User: The target is the bacterial thiamine biosynthesis protein ThiS.

Target sequence: MSVRIRVNGREEDLAAPTVAALLAERGIAAGTRGVAVALNGAVLPSRRWDETPLSAGDALEIIRPVQGG

Starting binder: SVRVTARYRLEGRRIVANAVYEREGEPPRLHHVEFDISADDARAHRSKDPEVRAALRERLAIRIALAIYLDGAGIVNPADITFTDLN

The predicted pose of the binder on its target:
């Protein structure tokens, strides 16, 4: 049985312990420019990614401004 | 004392939005923001169900707040963003 979170409106199995670990699995290292994250409706500054655990039912929004309009 | 008002349109699966960020004692700043949305969100935009559209509005507000944060203007509570053209 997997723990589930929602990422950008889509449910996913939770396989990472922290926001930073989840982002790293997606190729997004701490300090990557142009990336912002919100957790459960609140903007999460990048300095907090490593210390912020993920739990069942969390809602994560990840945005990268996409060139080309 | 920060106020954000936003309006947007959907072009296919791409949101095109302008947000006006106002800090007391400073001129207004315009944030032009574009991002893609999922197929589910595009369906939510076209839904006649007001609860579905309201949930989309909440997700859009989060993304606009993130764009403002990326621009270095600070952290805005997404719940404080007012949409002027979202029905």
């Amino acid at each position: 049985m997997s723990v589930r979170i929602r990422v950008n409106g889509r449910e996913e199995d939770l396989a990472a312990p922290t926001v930073a670990a989840l982002l790293a699995e997606r190729g997004i290292a701490a300090g990557t420019r142009g990336v912002a994250v919100a957790l459960n409706g609140a903007v999460l500054p990048s300095r907090r990614w490593d210390e912020t655990p993920l739990s069942a039912g969390d809602a994560l929004e990840i945005i990268r401004p996409v060139q080309g309009g | 004392s920060v106020r954000v008002t936003a309006r947007y349109r959907l072009e296919g699966r791409r949101i095109v939005a302008n947000a006006v960020y106002e800090r007391e004692g400073e001129p207004p700043r315009l944030h032009h923001v574009e991002f893609d949305i999922s197929a589910d969100d595009a369906r939510a935009h076209r839904s006649k169900d007001p609860e579905v559209r309201a949930a989309l509005r909440e997700r859009l507000a989060i993304r606009i707040a993130l764009a403002i944060y990326l621009d270095g203007a600070g952290i805005v509570n997404p719940a404080d963003i007012t949409f002027t053209d979202l029905n």

Advisor: All structures and outcomes here are computed predictions, with no experimental check.

User: The first round changes the binder's L to K at position 66. What happens?

Advisor: L66, on helix 2, nestles among the target's A36, V37, A38, V43, E61 and I63. Predicted affinity falls sharply with lysine. The binder can no longer be placed reliably, probably because burying a charge in this mostly nonpolar patch is costly.

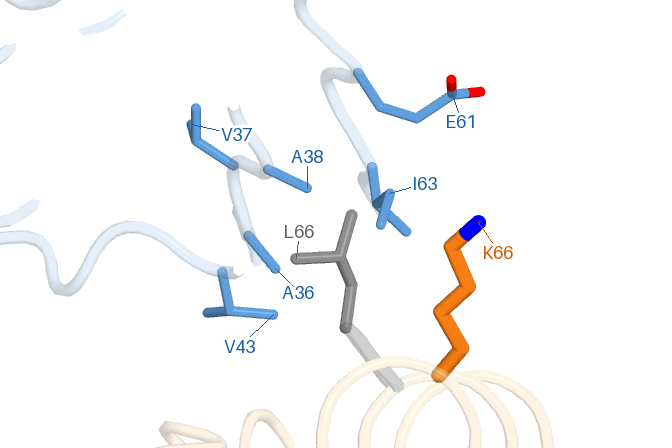
L to K at position 66, with the old side chain gray, the new one orange and target residues, including A36, V43 and I63, blue. Dashes in these pictures mark polar contacts in a single prediction; the text counts only contacts that most of the models share.

User: What about L to K at position 70?

Advisor: L70, one helical turn along, rests on the target's G34 and A36. This replacement is predicted to impair binding. No dependable bound arrangement emerges; those small residues likely offer nothing to offset lysine's charge.

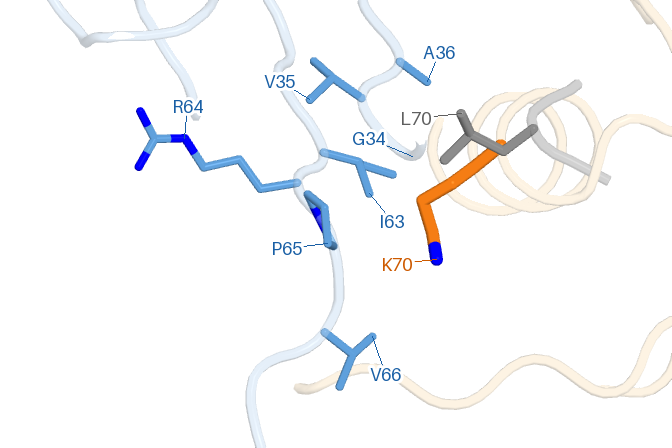
L to K at position 70, near target G34, V35, A36 and I63.

User: And E to Q at position 34?

Advisor: E34, on the binder's strand 3, has no lasting contact with the target. Predicted affinity stays about level. Glutamine makes none either, so the charge seems unimportant, and the starting binder remains the parent sequence.

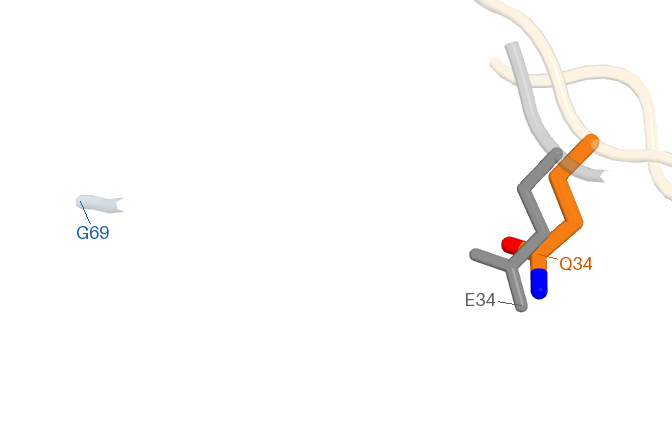
E to Q at position 34, with target G69.

User: Suppose P to A at position 50 comes with A to G at position 67.

Advisor: Both sit in helix 2, and neither consistently touches the target. Together the replacements make the modelled interaction much stronger, and both enter the parent sequence. A50 stays out of contact and G67 grazes target I63, while binder R59 gains a hydrogen bond to the backbone of target N8 and packing against G9 and E61. Removing proline may relax the helix, or glycine may let it approach more closely, but neither replacement can be credited alone.

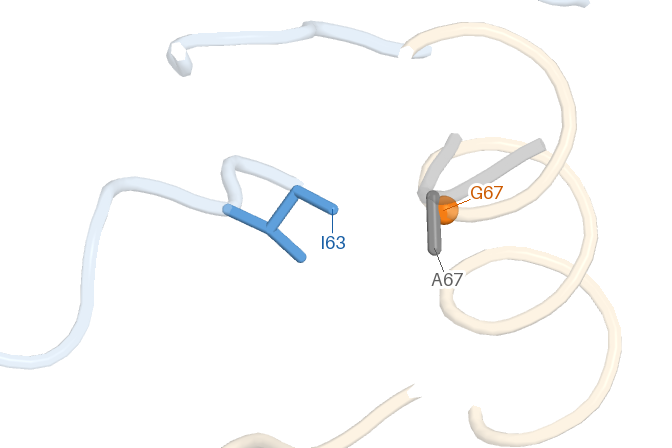
A to G at position 67, beside target I63.

User: How does N to D at position 18 fare?

Advisor: N18, on the binder's strand 2, is off the interface. Predicted binding hardly changes, and the replacement is not kept. Aspartate also lacks a target partner, which may be why it is tolerated.

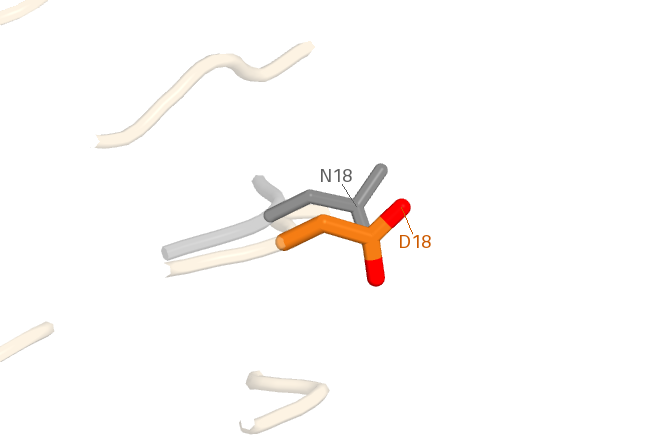
N to D at position 18, with no target residue nearby.

User: What does L to S at position 70 do?

Advisor: In the current parent sequence, L70 covers the target's G34, V35, A36 and I63. The modelled interaction gets weaker. Serine only brushes G34, A36 and I63, and binder I75 loses contact with target V43. As with lysine, a polar group seems a poor substitute for leucine's nonpolar surface.

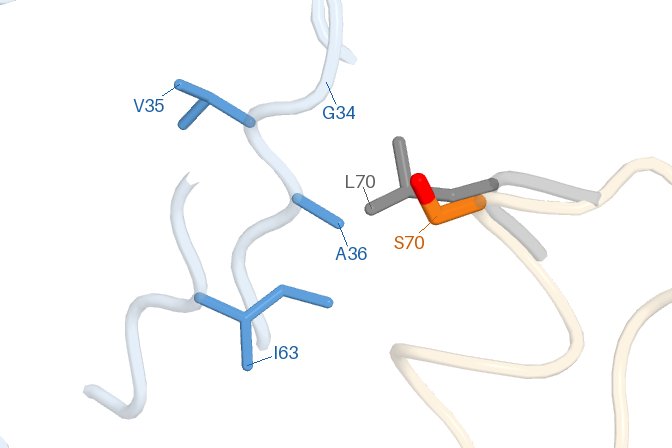
L to S at position 70, facing target G34, V35, A36 and I63.

User: And R to H at position 59?

Advisor: R59, on helix 2, hydrogen-bonds to the backbone of target N8, forms a salt bridge with E61, and lies against both and G9. Predicted affinity falls a long way. Histidine manages only a hydrogen bond to E61. Shorter and usually neutral, it probably cannot span the loop and the acidic side chain together.

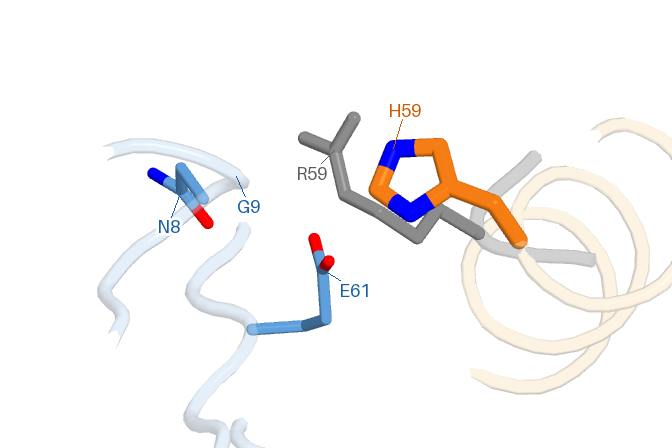
R to H at position 59, with target N8, G9 and E61.

User: What follows from S to P at position 1?

Advisor: S1, at the binder's N-terminus, makes no regular target contact. The replacement is predicted to impair binding severely. Proline makes none either, yet binder R59 loses its hydrogen bond to target N8 and salt bridge to E61, and binder R63 loses a hydrogen bond to N8. Local contacts do not explain this indirect effect.

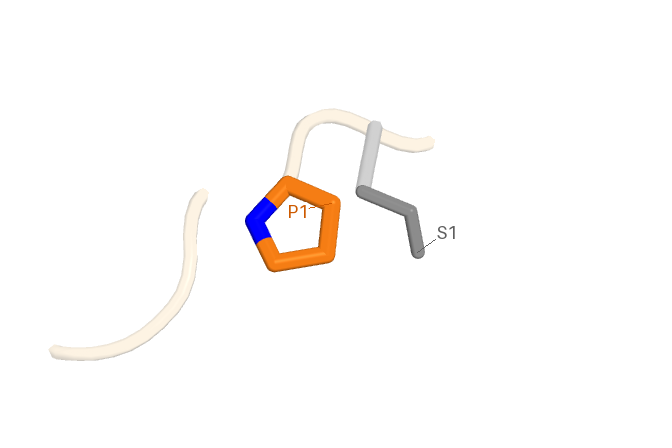
S to P at position 1, with no target residue in range.

User: This round pairs Y to L at position 69 with L to I at position 70.

Advisor: On helix 2, Y69 leans on target V43 and P45, and L70 on G34, V35, A36 and I63. The modelled interaction gets far weaker, and the binder's placement becomes uncertain. Losing the broad aromatic ring could be responsible, as could isoleucine's branching next to the helix backbone.

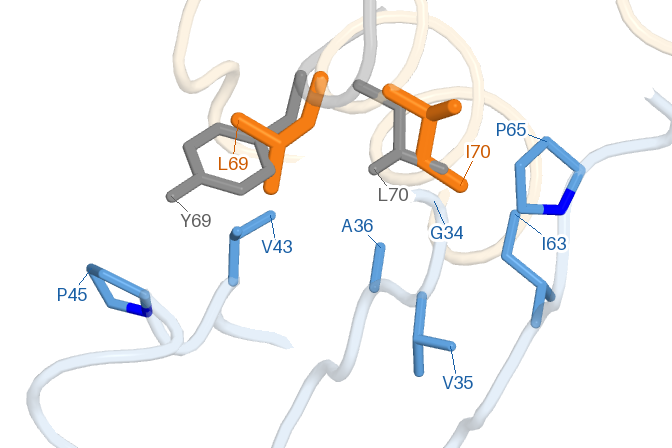
Y to L at position 69 and L to I at position 70, near target G34, A36, V43 and P45.

User: How about P to H at position 78?

Advisor: P78, in a binder loop, just skims target G41. Predicted affinity is essentially unchanged, so proline stays. Histidine lies against G41 and hydrogen-bonds to its backbone, but that bond may merely replace one with water.

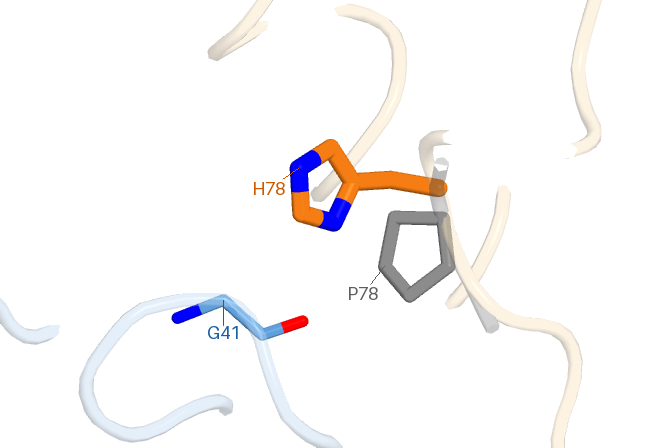
P to H at position 78, beside target G41.

User: And S to E at position 38, together with L to I at position 70?

Advisor: The binder's loop residue S38 has no stable partner, while L70 meets target G34, V35, A36 and I63. Predicted affinity falls steeply. Glutamate makes glancing contact with target R10, and isoleucine keeps leucine's partners except V35. Isoleucine is suspect because both pairs containing it fare badly, though neither isolates it.

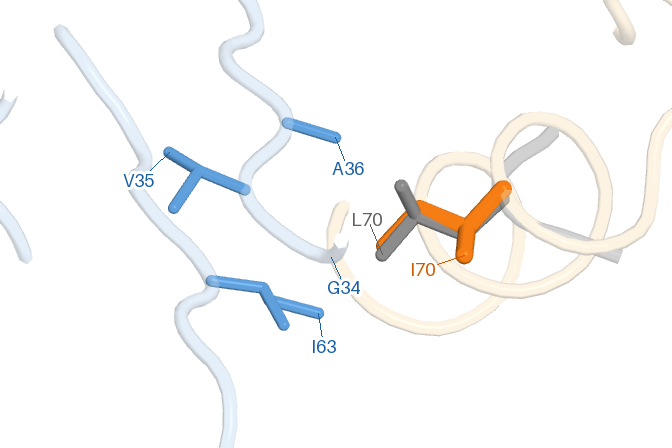
L to I at position 70, against target G34, V35, A36 and I63.

User: What happens with L to M at position 66?

Advisor: L66 still occupies the patch formed by target A36, V37, A38, V43, E61 and I63. Methionine is predicted to impair binding greatly. It trades target V43 for I62, while binder R59 loses its backbone bond to target N8 and its packing with G9 and E61. The longer side chain may shift the helix, suggesting that shape matters as well as hydrophobicity.

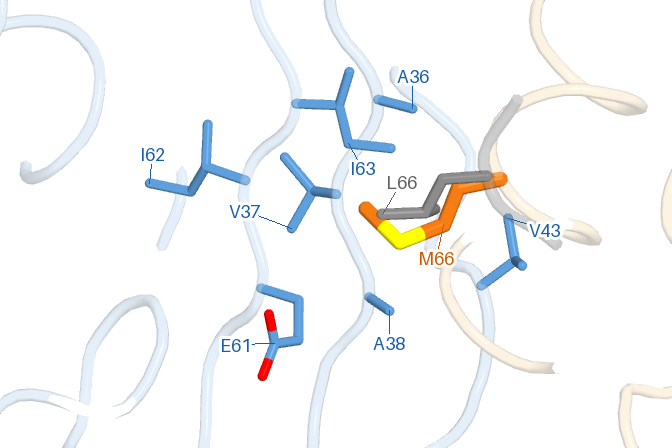
L to M at position 66, among target A36, A38, V43, I62 and I63.

User: And F to L at position 83?

Advisor: F83, on the binder's strand 4, has no persistent target contact. Predicted affinity rises, and the replacement joins the parent sequence. Leucine is likewise out of contact, so the interface offers no explanation; altered packing within the binder is one possibility.

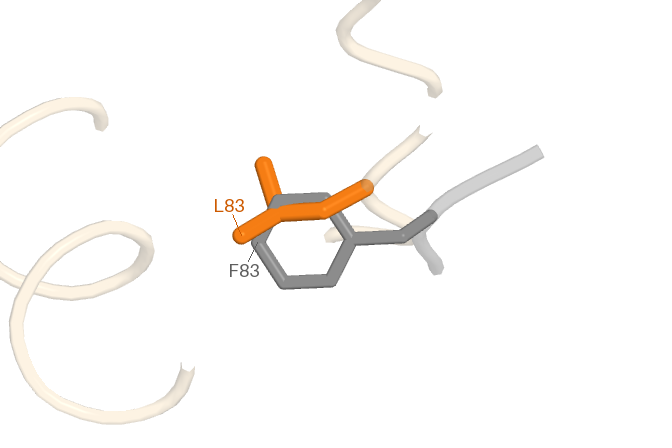
F to L at position 83, with no target residue close by.

User: What about E to Y at position 34?

Advisor: In this parent sequence, E34 rests against target V66. The modelled interaction is about as strong as before, and glutamate is retained. Tyrosine forms a backbone-to-backbone hydrogen bond with V66, which needs no particular side chain. Together with the glutamine result, this suggests a permissive position.

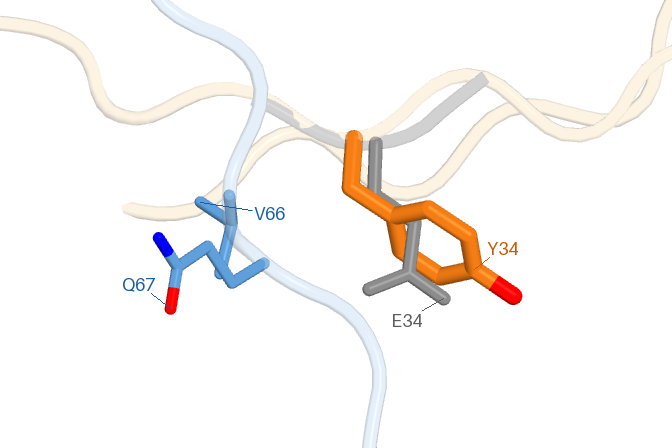
E to Y at position 34, near target V66 and Q67.

User: How does R to S at position 59 turn out?

Advisor: R59 links the target's N8 and G9 to E61. With serine, predicted affinity falls heavily. Only a hydrogen bond to E61 is left, and binder R63 loses its bond to target N8. Like histidine, serine presumably lacks the necessary reach and charge.

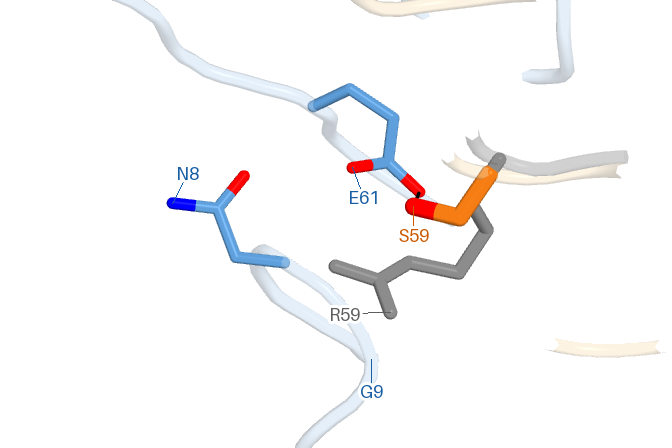
R to S at position 59, facing target N8, G9 and E61.

User: And F to I at position 35?

Advisor: F35, on strand 3, only grazes target V66. This replacement is predicted to improve binding and is carried forward. Isoleucine settles against target I63, and binder R63 gains a hydrogen bond to the backbone of target I62. A compact, beta-branched residue suits a strand and may allow a closer fit.

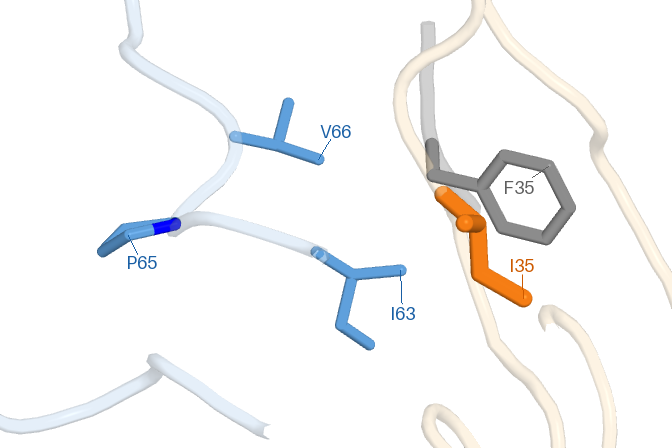
F to I at position 35, with target I63, P65 and V66.

User: What does L to V at position 66 give?

Advisor: L66 retains its contacts with target A36, V37, A38, V43, E61 and I63. The modelled interaction gets much weaker, with no reliable placement of the binder. Valine is probably too short to fill the site, and it is less suited to a helix.

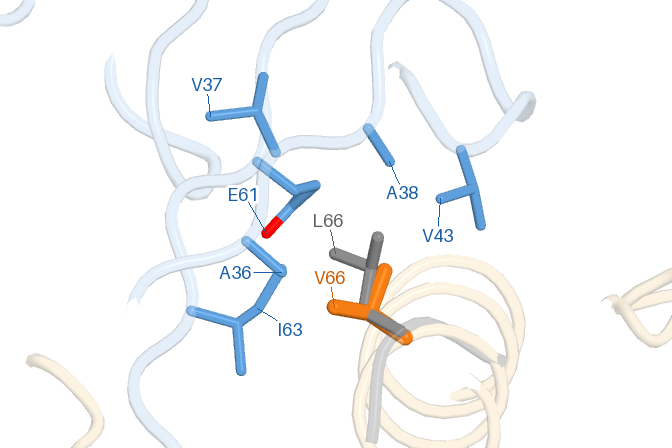
L to V at position 66, over target A36, V37, A38, V43, E61 and I63.

User: What about D to Q at position 40 with Y to M at position 69?

Advisor: D40, on helix 1, forms a salt bridge with target R10, and Y69 lies on target V43. Predicted affinity falls, so the parent sequence stands. Glutamine hydrogen-bonds to R10, methionine still meets V43, and binder R63 adds packing against target E61. The cost may come from the lost charge pair, the lost ring or both.

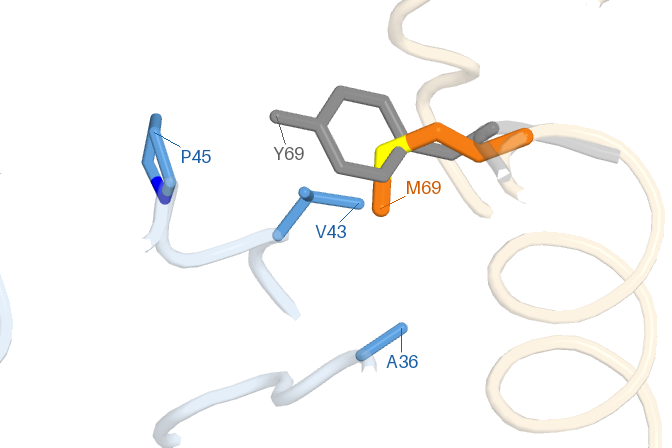
Y to M at position 69, near target A36, V43 and P45.

User: Which design comes out best overall?

Advisor: It combines P to A at position 50, A to G at position 67, F to L at position 83 and F to I at position 35. Its predicted affinity is far above the starting binder's, and its interface is modelled with confidence.

Final binder: SVRVTARYRLEGRRIVANAVYEREGEPPRLHHVEIDISADDARAHRSKDAEVRAALRERLAIRIALGIYLDGAGIVNPADITLTDLN

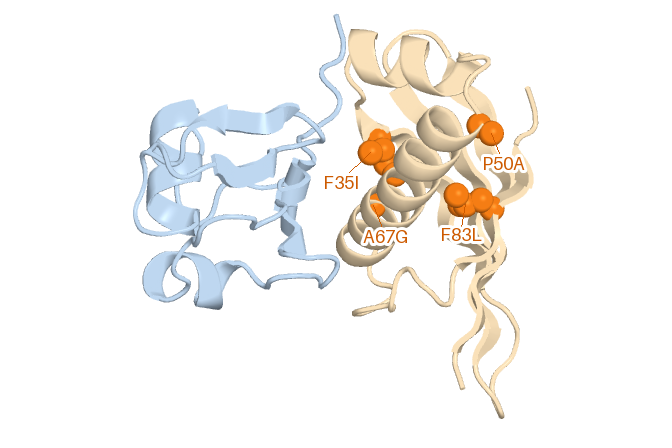
The final complex, with the target pale blue, the binder pale orange and side chains that differ from the start as orange spheres.

User: What does this target want from a binder?

Advisor: The predictions favor a closely fitted nonpolar helix face. Binder L66 covers the target patch around A36, A38, V43 and I63, with L70 extending toward G34 and V35. Around them, binder I35 meets target I63, binder Y69 and I75 meet target V43, and binder I62 meets target G41 and E61.

They also favor a long, positive side chain at 59, where arginine, alongside binder R63, reaches target N8 and E61. Binder D40 pairs with target R10, though its separate value is untested. A50 with G67, and L83, are favored despite little or no direct contact.

The predictions argue against charged, longer or shorter residues at 66, polar ones and possibly isoleucine at 70, shorter ones at 59, and proline at 1. Positions 18, 34 and 78 tolerate the replacements tried.